The target was bacterial ATP synthase subunit delta: MIELSPLARPYAKAIFSAALDAGNHEIVAKDLALLSVLSQTQEVSRLIEDPELSKDKIAQTIIGLADGEVDKLANKMLELLADNKRLNLIEAINTSYQELLEQHNNTSSIVVNVANLPSEDNKNMIIEKLLSEHGEGSNIEFSEDPSIMGGLSIKIGDETLDLSIRGKVKKLVNQLNF

The starting antibody Fv, numbered sequentially along each chain, was: VH: QVQLQESGPGLVKPSETLSLTCTVSGFSLDDYNMHWVRQAPGKGLEWLGVIAQLGVKFYNTPFTSRLTISVDTSKNQFSLKLSSVTAADTAVYYCARSDYNGFDHWGQGTLVTVSS VL: EIVLTQSPDFQSVTPKEKVTITCRASQSVDTSLHWYQQKPDQSPKLLIKHASTLESGIPSRFSGSGSGTDFTLTINSLEAEDAATYYCQQKDPIQRTFGQGTKLEIK

Here is the predicted structure of the unmutated complex.
Amino acid sequence: MIELSPLARPYAKAIFSAALDAGNHEIVAKDLALLSVLSQTQEVSRLIEDPELSKDKIAQTIIGLADGEVDKLANKMLELLADNKRLNLIEAINTSYQELLEQHNNTSSIVVNVANLPSEDNKNMIIEKLLSEHGEGSNIEFSEDPSIMGGLSIKIGDETLDLSIRGKVKKLVNQLNF
Amino acid sequence: QVQLQESGPGLVKPSETLSLTCTVSGFSLDDYNMHWVRQAPGKGLEWLGVIAQLGVKFYNTPFTSRLTISVDTSKNQFSLKLSSVTAADTAVYYCARSDYNGFDHWGQGTLVTVSS
Amino acid sequence: EIVLTQSPDFQSVTPKEKVTITCRASQSVDTSLHWYQQKPDQSPKLLIKHASTLESGIPSRFSGSGSGTDFTLTINSLEAEDAATYYCQQKDPIQRTFGQGTKLEIK
């Protein structure tokens, strides 16, 4: 079985980046999942493998089978795959995209590491500050870690912040393009 | 103006093949997914299958051995054949076009009775 | 196969009241769920697409909500012409299914 993941990753990264910029990354995820299911059916796989069929017409057939709004980016991806004769990558692209989406969603999880758990009043002040800076939908958890020599260490997603809360917040805000 | 019209015999004998045709106007069959749906008297809607571009078809699982859906684009028609019918196949049969988000246009339906 | 279960099967309703019909999916369909109205001796008519988007020409007293597995059709201030059977449908392109239907009658 030929591994398609390395061939699919550039497509997945490109469409994920474009979807983030457009604010459509979750809609595109649903569309790619649907296109992946369709591409794996025997009826559609037969079309994709047929050397005599126009790849553009195969792409339009798949879009029509989705029977709904396929976002402009998902449609564009299919057109590009047809042009490059790579419609067989649809499943692998979806897999890579869903991994990128999961990683992105984990960066919205905030863990506050403290040497000693603060009082409920101090917790609430920290939560209010973080929500005001990162958005009301952020998930905030407190974790006690005595190896922290005092103060706070804030982890947002997979990224660990080693600087002061103000410095790390500024860096993160710039990186997330708020 | 989009129109769909079912036609075919109203009475079919058990064990024979039910044959229906849907004639369309106001759009091209090449551009849409076309569906068959039926409704037994006093019962709910039952999706039978779809035919799409390039002859791609999906049938509802209980019907995969008995159902054939086909299209004749030169006549603006698509058809249903259901073999080995029984009284349980007595229903109003609808053809429908799928809009991207639903079945936006339906035929008026035709009653098919399966009876000796 | 995704099974859609509607509640209730039947409801006797009074004009001008608010009516709520539910549809529960056996697995998540996200927002890929449609609602149809079928009046006696008529073809079904699309009311609501994608769980909550009102189809063109449908009165604003109809609304839909939900995602995942639990969906609701609401009729605010019921009118006599709303006596019909209502169906939910999920849009799996390989295997479409309808709910069993909810019949509304005017008291």

Every structure and binding outcome here was predicted by computation, and none was measured.

The first design, heavy Q53->R, was predicted to be a better binder than the start. The starting Fv had no reliable placement on the target, whereas this one settled with R53, in CDR-H2, against target T61. Arginine's long aliphatic stem may have offered that helix a useful packing surface. This design became the incumbent.

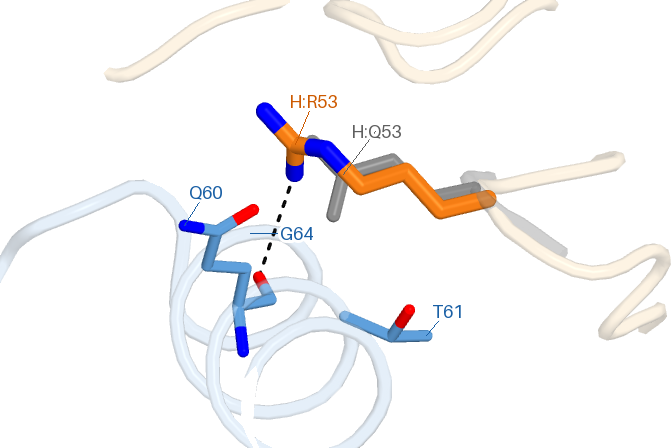
Heavy Q53->R near target Q60, T61 and G64, with the old side chain gray, the new one orange and target residues blue. Here and below, any dashes link polar atoms that lie close in one sampled model; a bond that most other predictions lack is treated as absent in the text.

Heavy S98->M was predicted to destabilize the complex relative to the incumbent. The serine, in CDR-H3, had only grazed target D67, and with methionine the binding mode became uncertain. A long, greasy side chain probably suited the space beside that carboxylate less well than a small hydroxyl. Serine stayed.

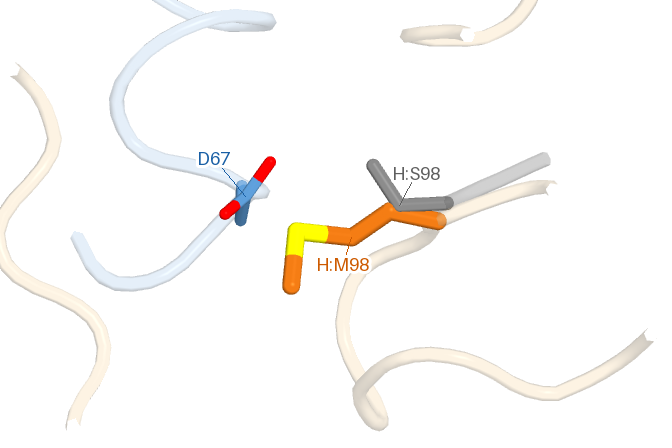
Heavy S98->M beside target D67.

For heavy R53->K + heavy L54->G, computed affinity fell far below the incumbent's. In CDR-H2, R53 had rested on target T61 and L54 on target L47, K57 and I58, but the variant could not be placed reliably. Removing leucine from a largely hydrophobic patch looked costly, although its effect could not be separated from the lysine's. Neither change was kept.

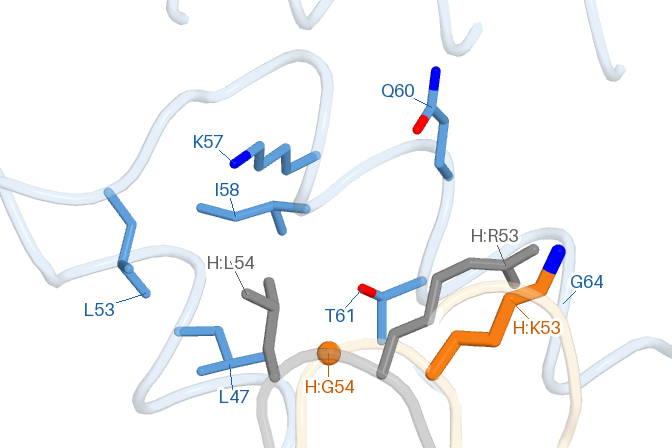
Heavy R53->K + heavy L54->G laid onto the earlier design's pose, near target L47, K57, I58 and T61.

Heavy V56->K seemed to diminish predicted affinity sharply. This CDR-H2 valine had lain against target L47 and L65, and the lysine design found no convincing orientation. The likely trouble was the cost of burying a charge between leucines, so valine was retained.

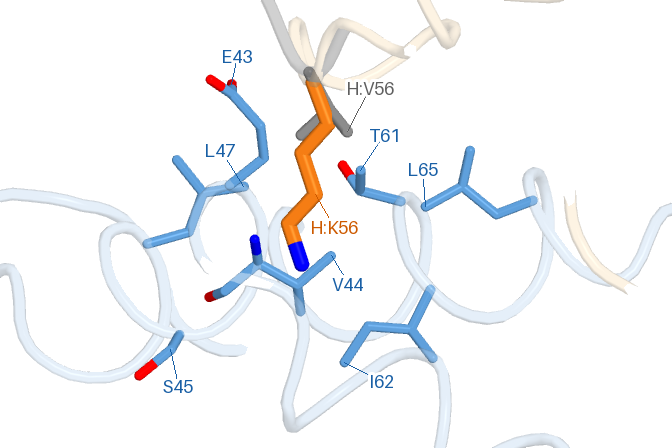
Heavy V56->K superposed on the earlier design's pose, among target E43, L47, T61 and L65.

In the modelled complex, light S32->R + light I94->A bound far less favorably than the incumbent. S32 in CDR-L1 had made no consistent contact, while I94 in CDR-L3 had leaned on target L38. The variant had no dependable pose. Alanine may have given up hydrophobic packing, arginine may have been too bulky, or both, and the pair was dropped.

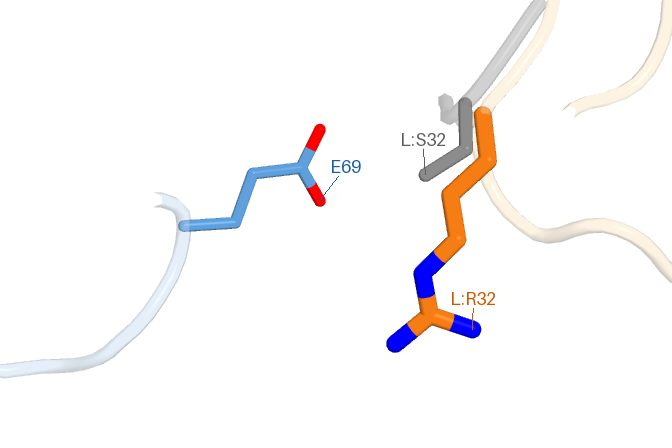
Light S32->R laid onto the earlier design's pose, beside target E69.

Heavy K57->Y pushed predicted binding downward. The lysine, in CDR-H2, had just brushed target E43, and the tyrosine design had no well-defined placement. So marginal a contact did not explain the loss, though the ring may have been awkward to accommodate. The incumbent stood.

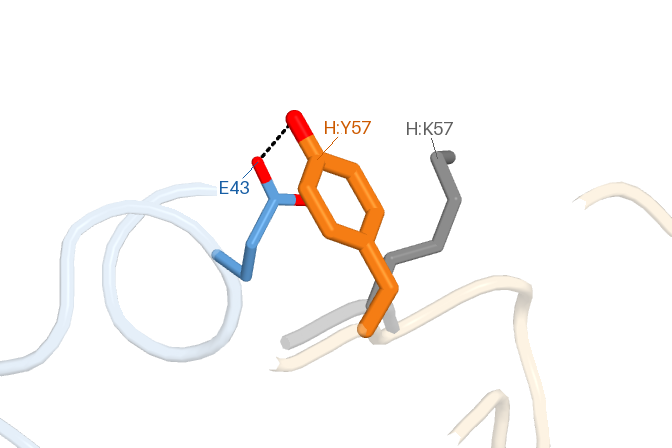
Heavy K57->Y beside target E43.

Heavy N101->G + light P93->E was expected to make a far better binder than the incumbent. Heavy N101, in CDR-H3, had lacked a steady partner, but the glycine hydrogen-bonded through its backbone to target D67, including a main-chain to main-chain bond. In CDR-L3, P93 had touched target L34, L38 and L65, whereas E93 lay against target L34 and V37.

Elsewhere, light K91 gained a hydrogen bond to the backbone of target L65, heavy V56 and F58 picked up target E43, and heavy V56 left target L65. Glycine plausibly let CDR-H3 approach the target loop, and losing proline may have relaxed CDR-L3, but neither could take the credit alone. Both went into the new incumbent.

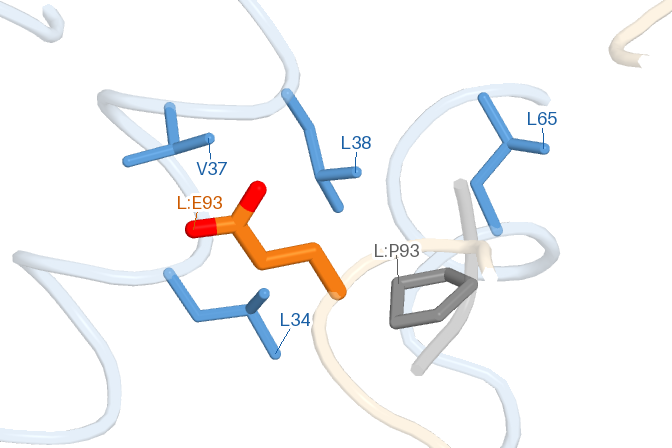
Light P93->E among target L34, V37, L38 and L65.

The computed outcome of heavy Y100->F + light R96->K was a greatly destabilized complex. Both original residues had engaged target D67, Y100 from CDR-H3 through a backbone hydrogen bond and R96 from CDR-L3 through a salt bridge. No trustworthy pose remained. Phenylalanine could in principle have kept a backbone bond, which cast suspicion on lysine's shorter reach and different bonding geometry, but a role for the tyrosine hydroxyl was not excluded. Both changes were discarded.

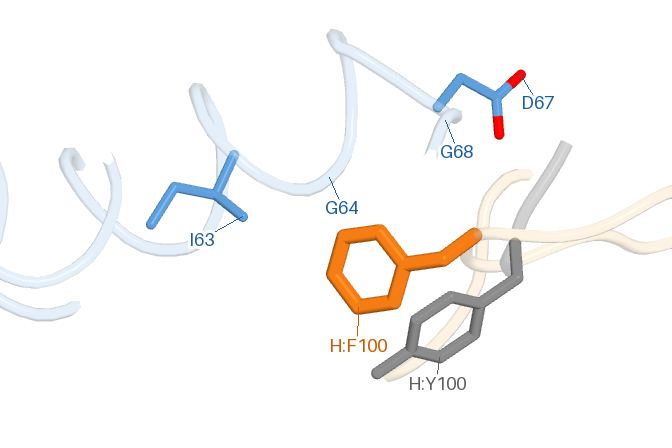
Heavy Y100->F near target I63, G64, D67 and G68.

With heavy K57->P + light S32->L, predicted affinity decreased steeply. Heavy K57 had been only a glancing neighbor of target E43, but light S32 by now hydrogen-bonded to target E69. The variant's placement was unresolved. Leucine could not supply that bond, and proline may have distorted CDR-H2, so either could have been responsible. The incumbent was unchanged.

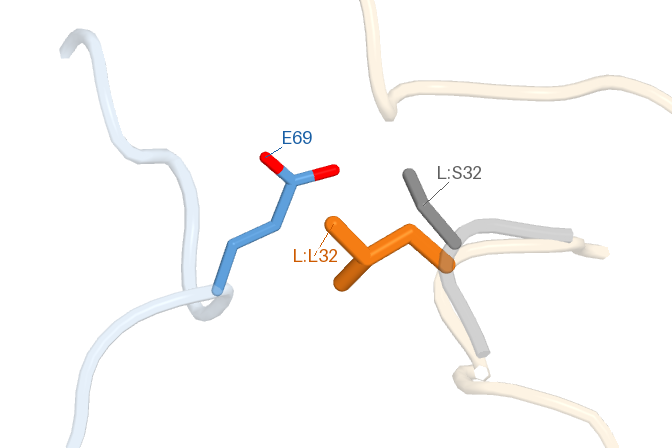
Light S32->L superposed on the earlier design's pose, beside target E69.

Light H50->N + light K91->Y appeared to weaken modelled affinity severely. H50, in CDR-L2, had skimmed target D67, G68 and E69. K91, in CDR-L3, had done much more, lying along target D67 and E69, forming a salt bridge with the latter and hydrogen-bonding to the backbone of target L65. The variant did not settle into a clear pose. Losing a positive charge beside this acidic loop was the more obvious explanation, though it was not tested alone. Neither change went forward.

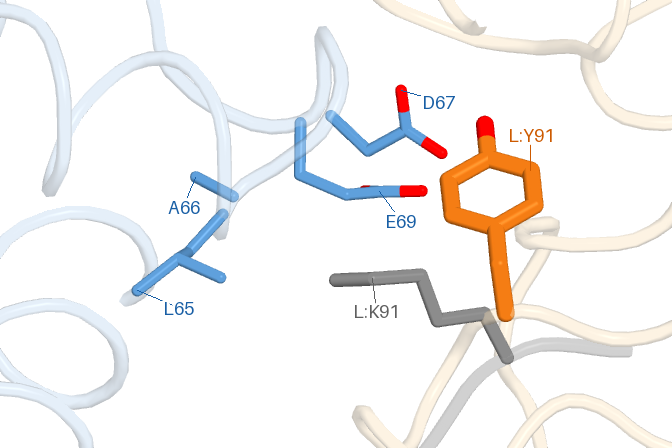
Light K91->Y near target L65, A66, D67 and E69.

Heavy R53->L was predicted to bind less favorably than the incumbent. Leucine met target Q60 and T61 just as arginine had, while heavy V56 lost target T61 and light S32 gained packing against target E69. These modest shifts did not clearly account for the result. Arginine's length and polar tip perhaps suited this polar stretch of helix better, and it was kept.

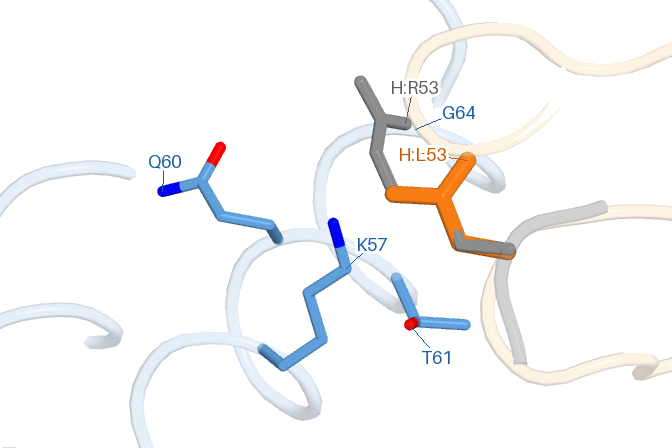
Heavy R53->L near target K57, Q60, T61 and G64.

Heavy L54->I + light K91->I drove predicted binding a long way down. The leucine had nestled against target L47, K57 and I58, and the lysine had engaged target L65, D67 and E69. With the isoleucines, no credible binding mode emerged. This was another large loss involving removal of the light K91 charge, but again a second change confounded it, since a beta-branched residue at heavy 54 might have fitted poorly. The pair was set aside.

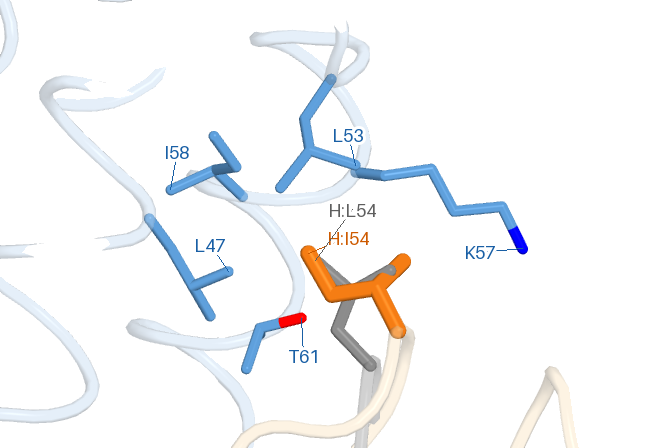
Heavy L54->I among target L47, L53, K57, I58 and T61.

Heavy D99->G gave a better predicted binder than the incumbent. The CDR-H3 aspartate had scarcely reached target D67, whereas glycine made a backbone hydrogen bond to it. Heavy N33 also gained a hydrogen bond to target D67, and heavy V56 returned to target L65. In exchange, heavy G101 kept only its main-chain to main-chain bond with target D67, and target L65 lost its hydrogen bond from light K91 and its packing with light I94. Removing a carboxylate next to another probably relieved repulsion, and glycine's flexibility may have helped the donors rearrange. This became the incumbent.

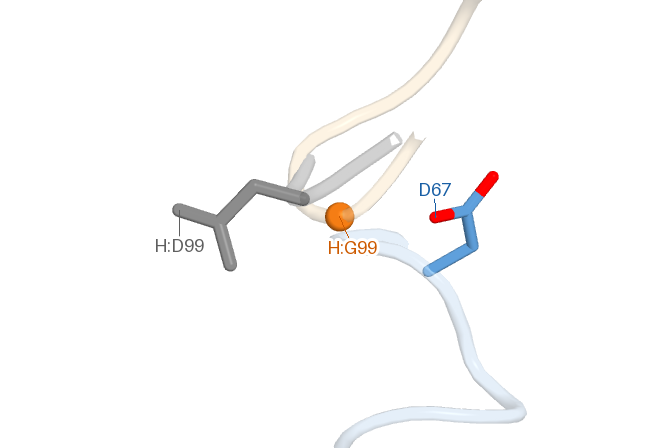
Heavy D99->G beside target D67.

Heavy G101->S destabilized the modelled complex. Glycine's main-chain bond with target D67 gave way to a faint contact from serine, and heavy N33 lost its hydrogen bond to the same aspartate. This isolated change suggested that even a small side chain hindered the close approach or backbone conformation available to glycine, which therefore stayed.

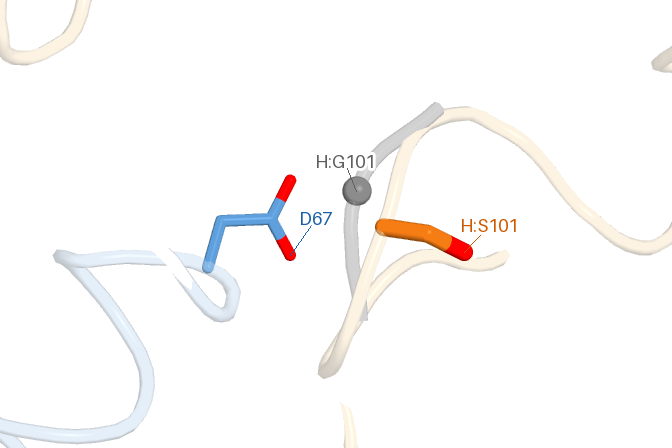
Heavy G101->S beside target D67.

For heavy K57->A, expected affinity roughly matched the incumbent's. Alanine, like lysine, sat at the fringe of target E43. Heavy V56 slipped off target L65 and light E93 off target L34, at no evident cost. The lysine's charge thus seemed dispensable, which pointed to ring bulk as the earlier problem with tyrosine. With nothing gained, the change was not carried forward.

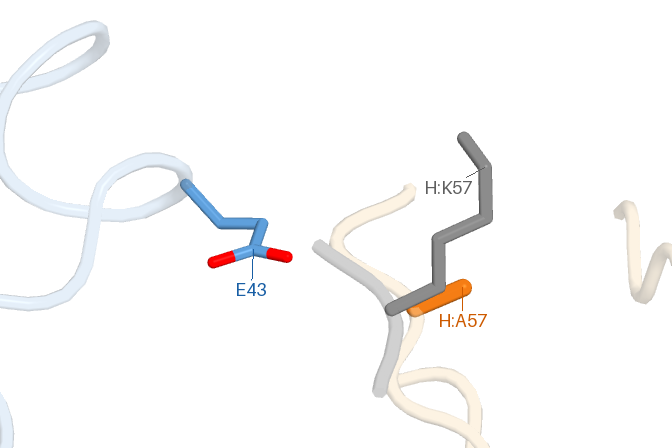
Heavy K57->A beside target E43.

Heavy R53->Q + heavy G99->D seemed to diminish computed affinity greatly. Glutamine held on to target T61 but not Q60, and aspartate traded the backbone hydrogen bond to target D67 for a marginal contact. Heavy N33 also lost its bond to target D67. Packing of heavy Y100 on target G68 and a regained backbone bond from heavy G101 to target D67 did not compensate. The pair restored starting residues whose separate replacement had each helped, so both probably contributed, and neither was kept.

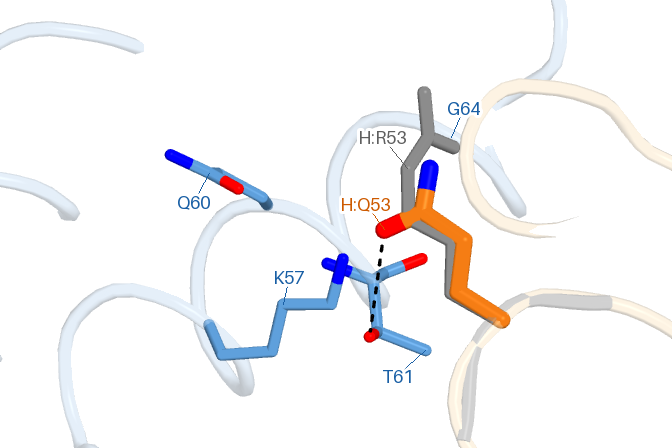
Heavy R53->Q near target K57, Q60, T61 and G64.

The best design overall carried heavy Q53->R + heavy D99->G + heavy N101->G + light P93->E. It had a confidently modelled interface and was predicted to bind far better than the start.

Its sequence was: VH: QVQLQESGPGLVKPSETLSLTCTVSGFSLDDYNMHWVRQAPGKGLEWLGVIARLGVKFYNTPFTSRLTISVDTSKNQFSLKLSSVTAADTAVYYCARSGYGGFDHWGQGTLVTVSS VL: EIVLTQSPDFQSVTPKEKVTITCRASQSVDTSLHWYQQKPDQSPKLLIKHASTLESGIPSRFSGSGSGTDFTLTINSLEAEDAATYYCQQKDEIQRTFGQGTKLEIK

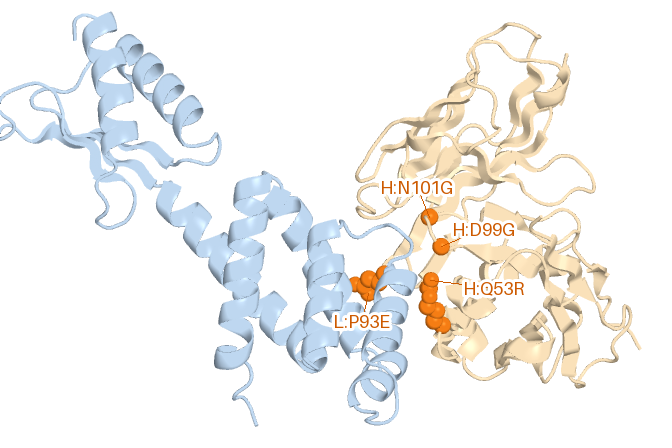
The whole final complex, with the target pale blue, the binder pale orange and side chains that differ from the start as orange spheres.

Above all, the predictions favored a binder that met the target's acidic D67 to E69 loop with hydrogen-bond donors and positive charge. Target D67 was held by the backbones of heavy G99 and G101, by hydrogen bonds from heavy N33 and S98, and by a salt bridge from light R96. Target E69 paired with light K91 and S32. The clearest evidence was for glycine at heavy 99 and 101 and a small polar residue at heavy 98, since the light-chain positions were never changed on their own.

Along the target helices, the models favored a long, polar-tipped arginine at heavy 53 against target Q60 and T61, and hydrophobic side chains over target L47, I58 and L65, supplied by heavy A52, L54, V56 and F58. Light E93 and I94 covered target L34, V37 and L38, and light D30 formed a salt bridge with target K30, though their individual worth was not established. Heavy 57 tolerated alanine.

The predictions argued against lysine in the hydrophobic seat of heavy 56, an aromatic ring at heavy 57, and acid or added bulk where CDR-H3 met target D67. Less directly, they also disfavored trimming heavy L54 or light I94 and replacing light K91 or R96, even with something as similar as lysine for arginine.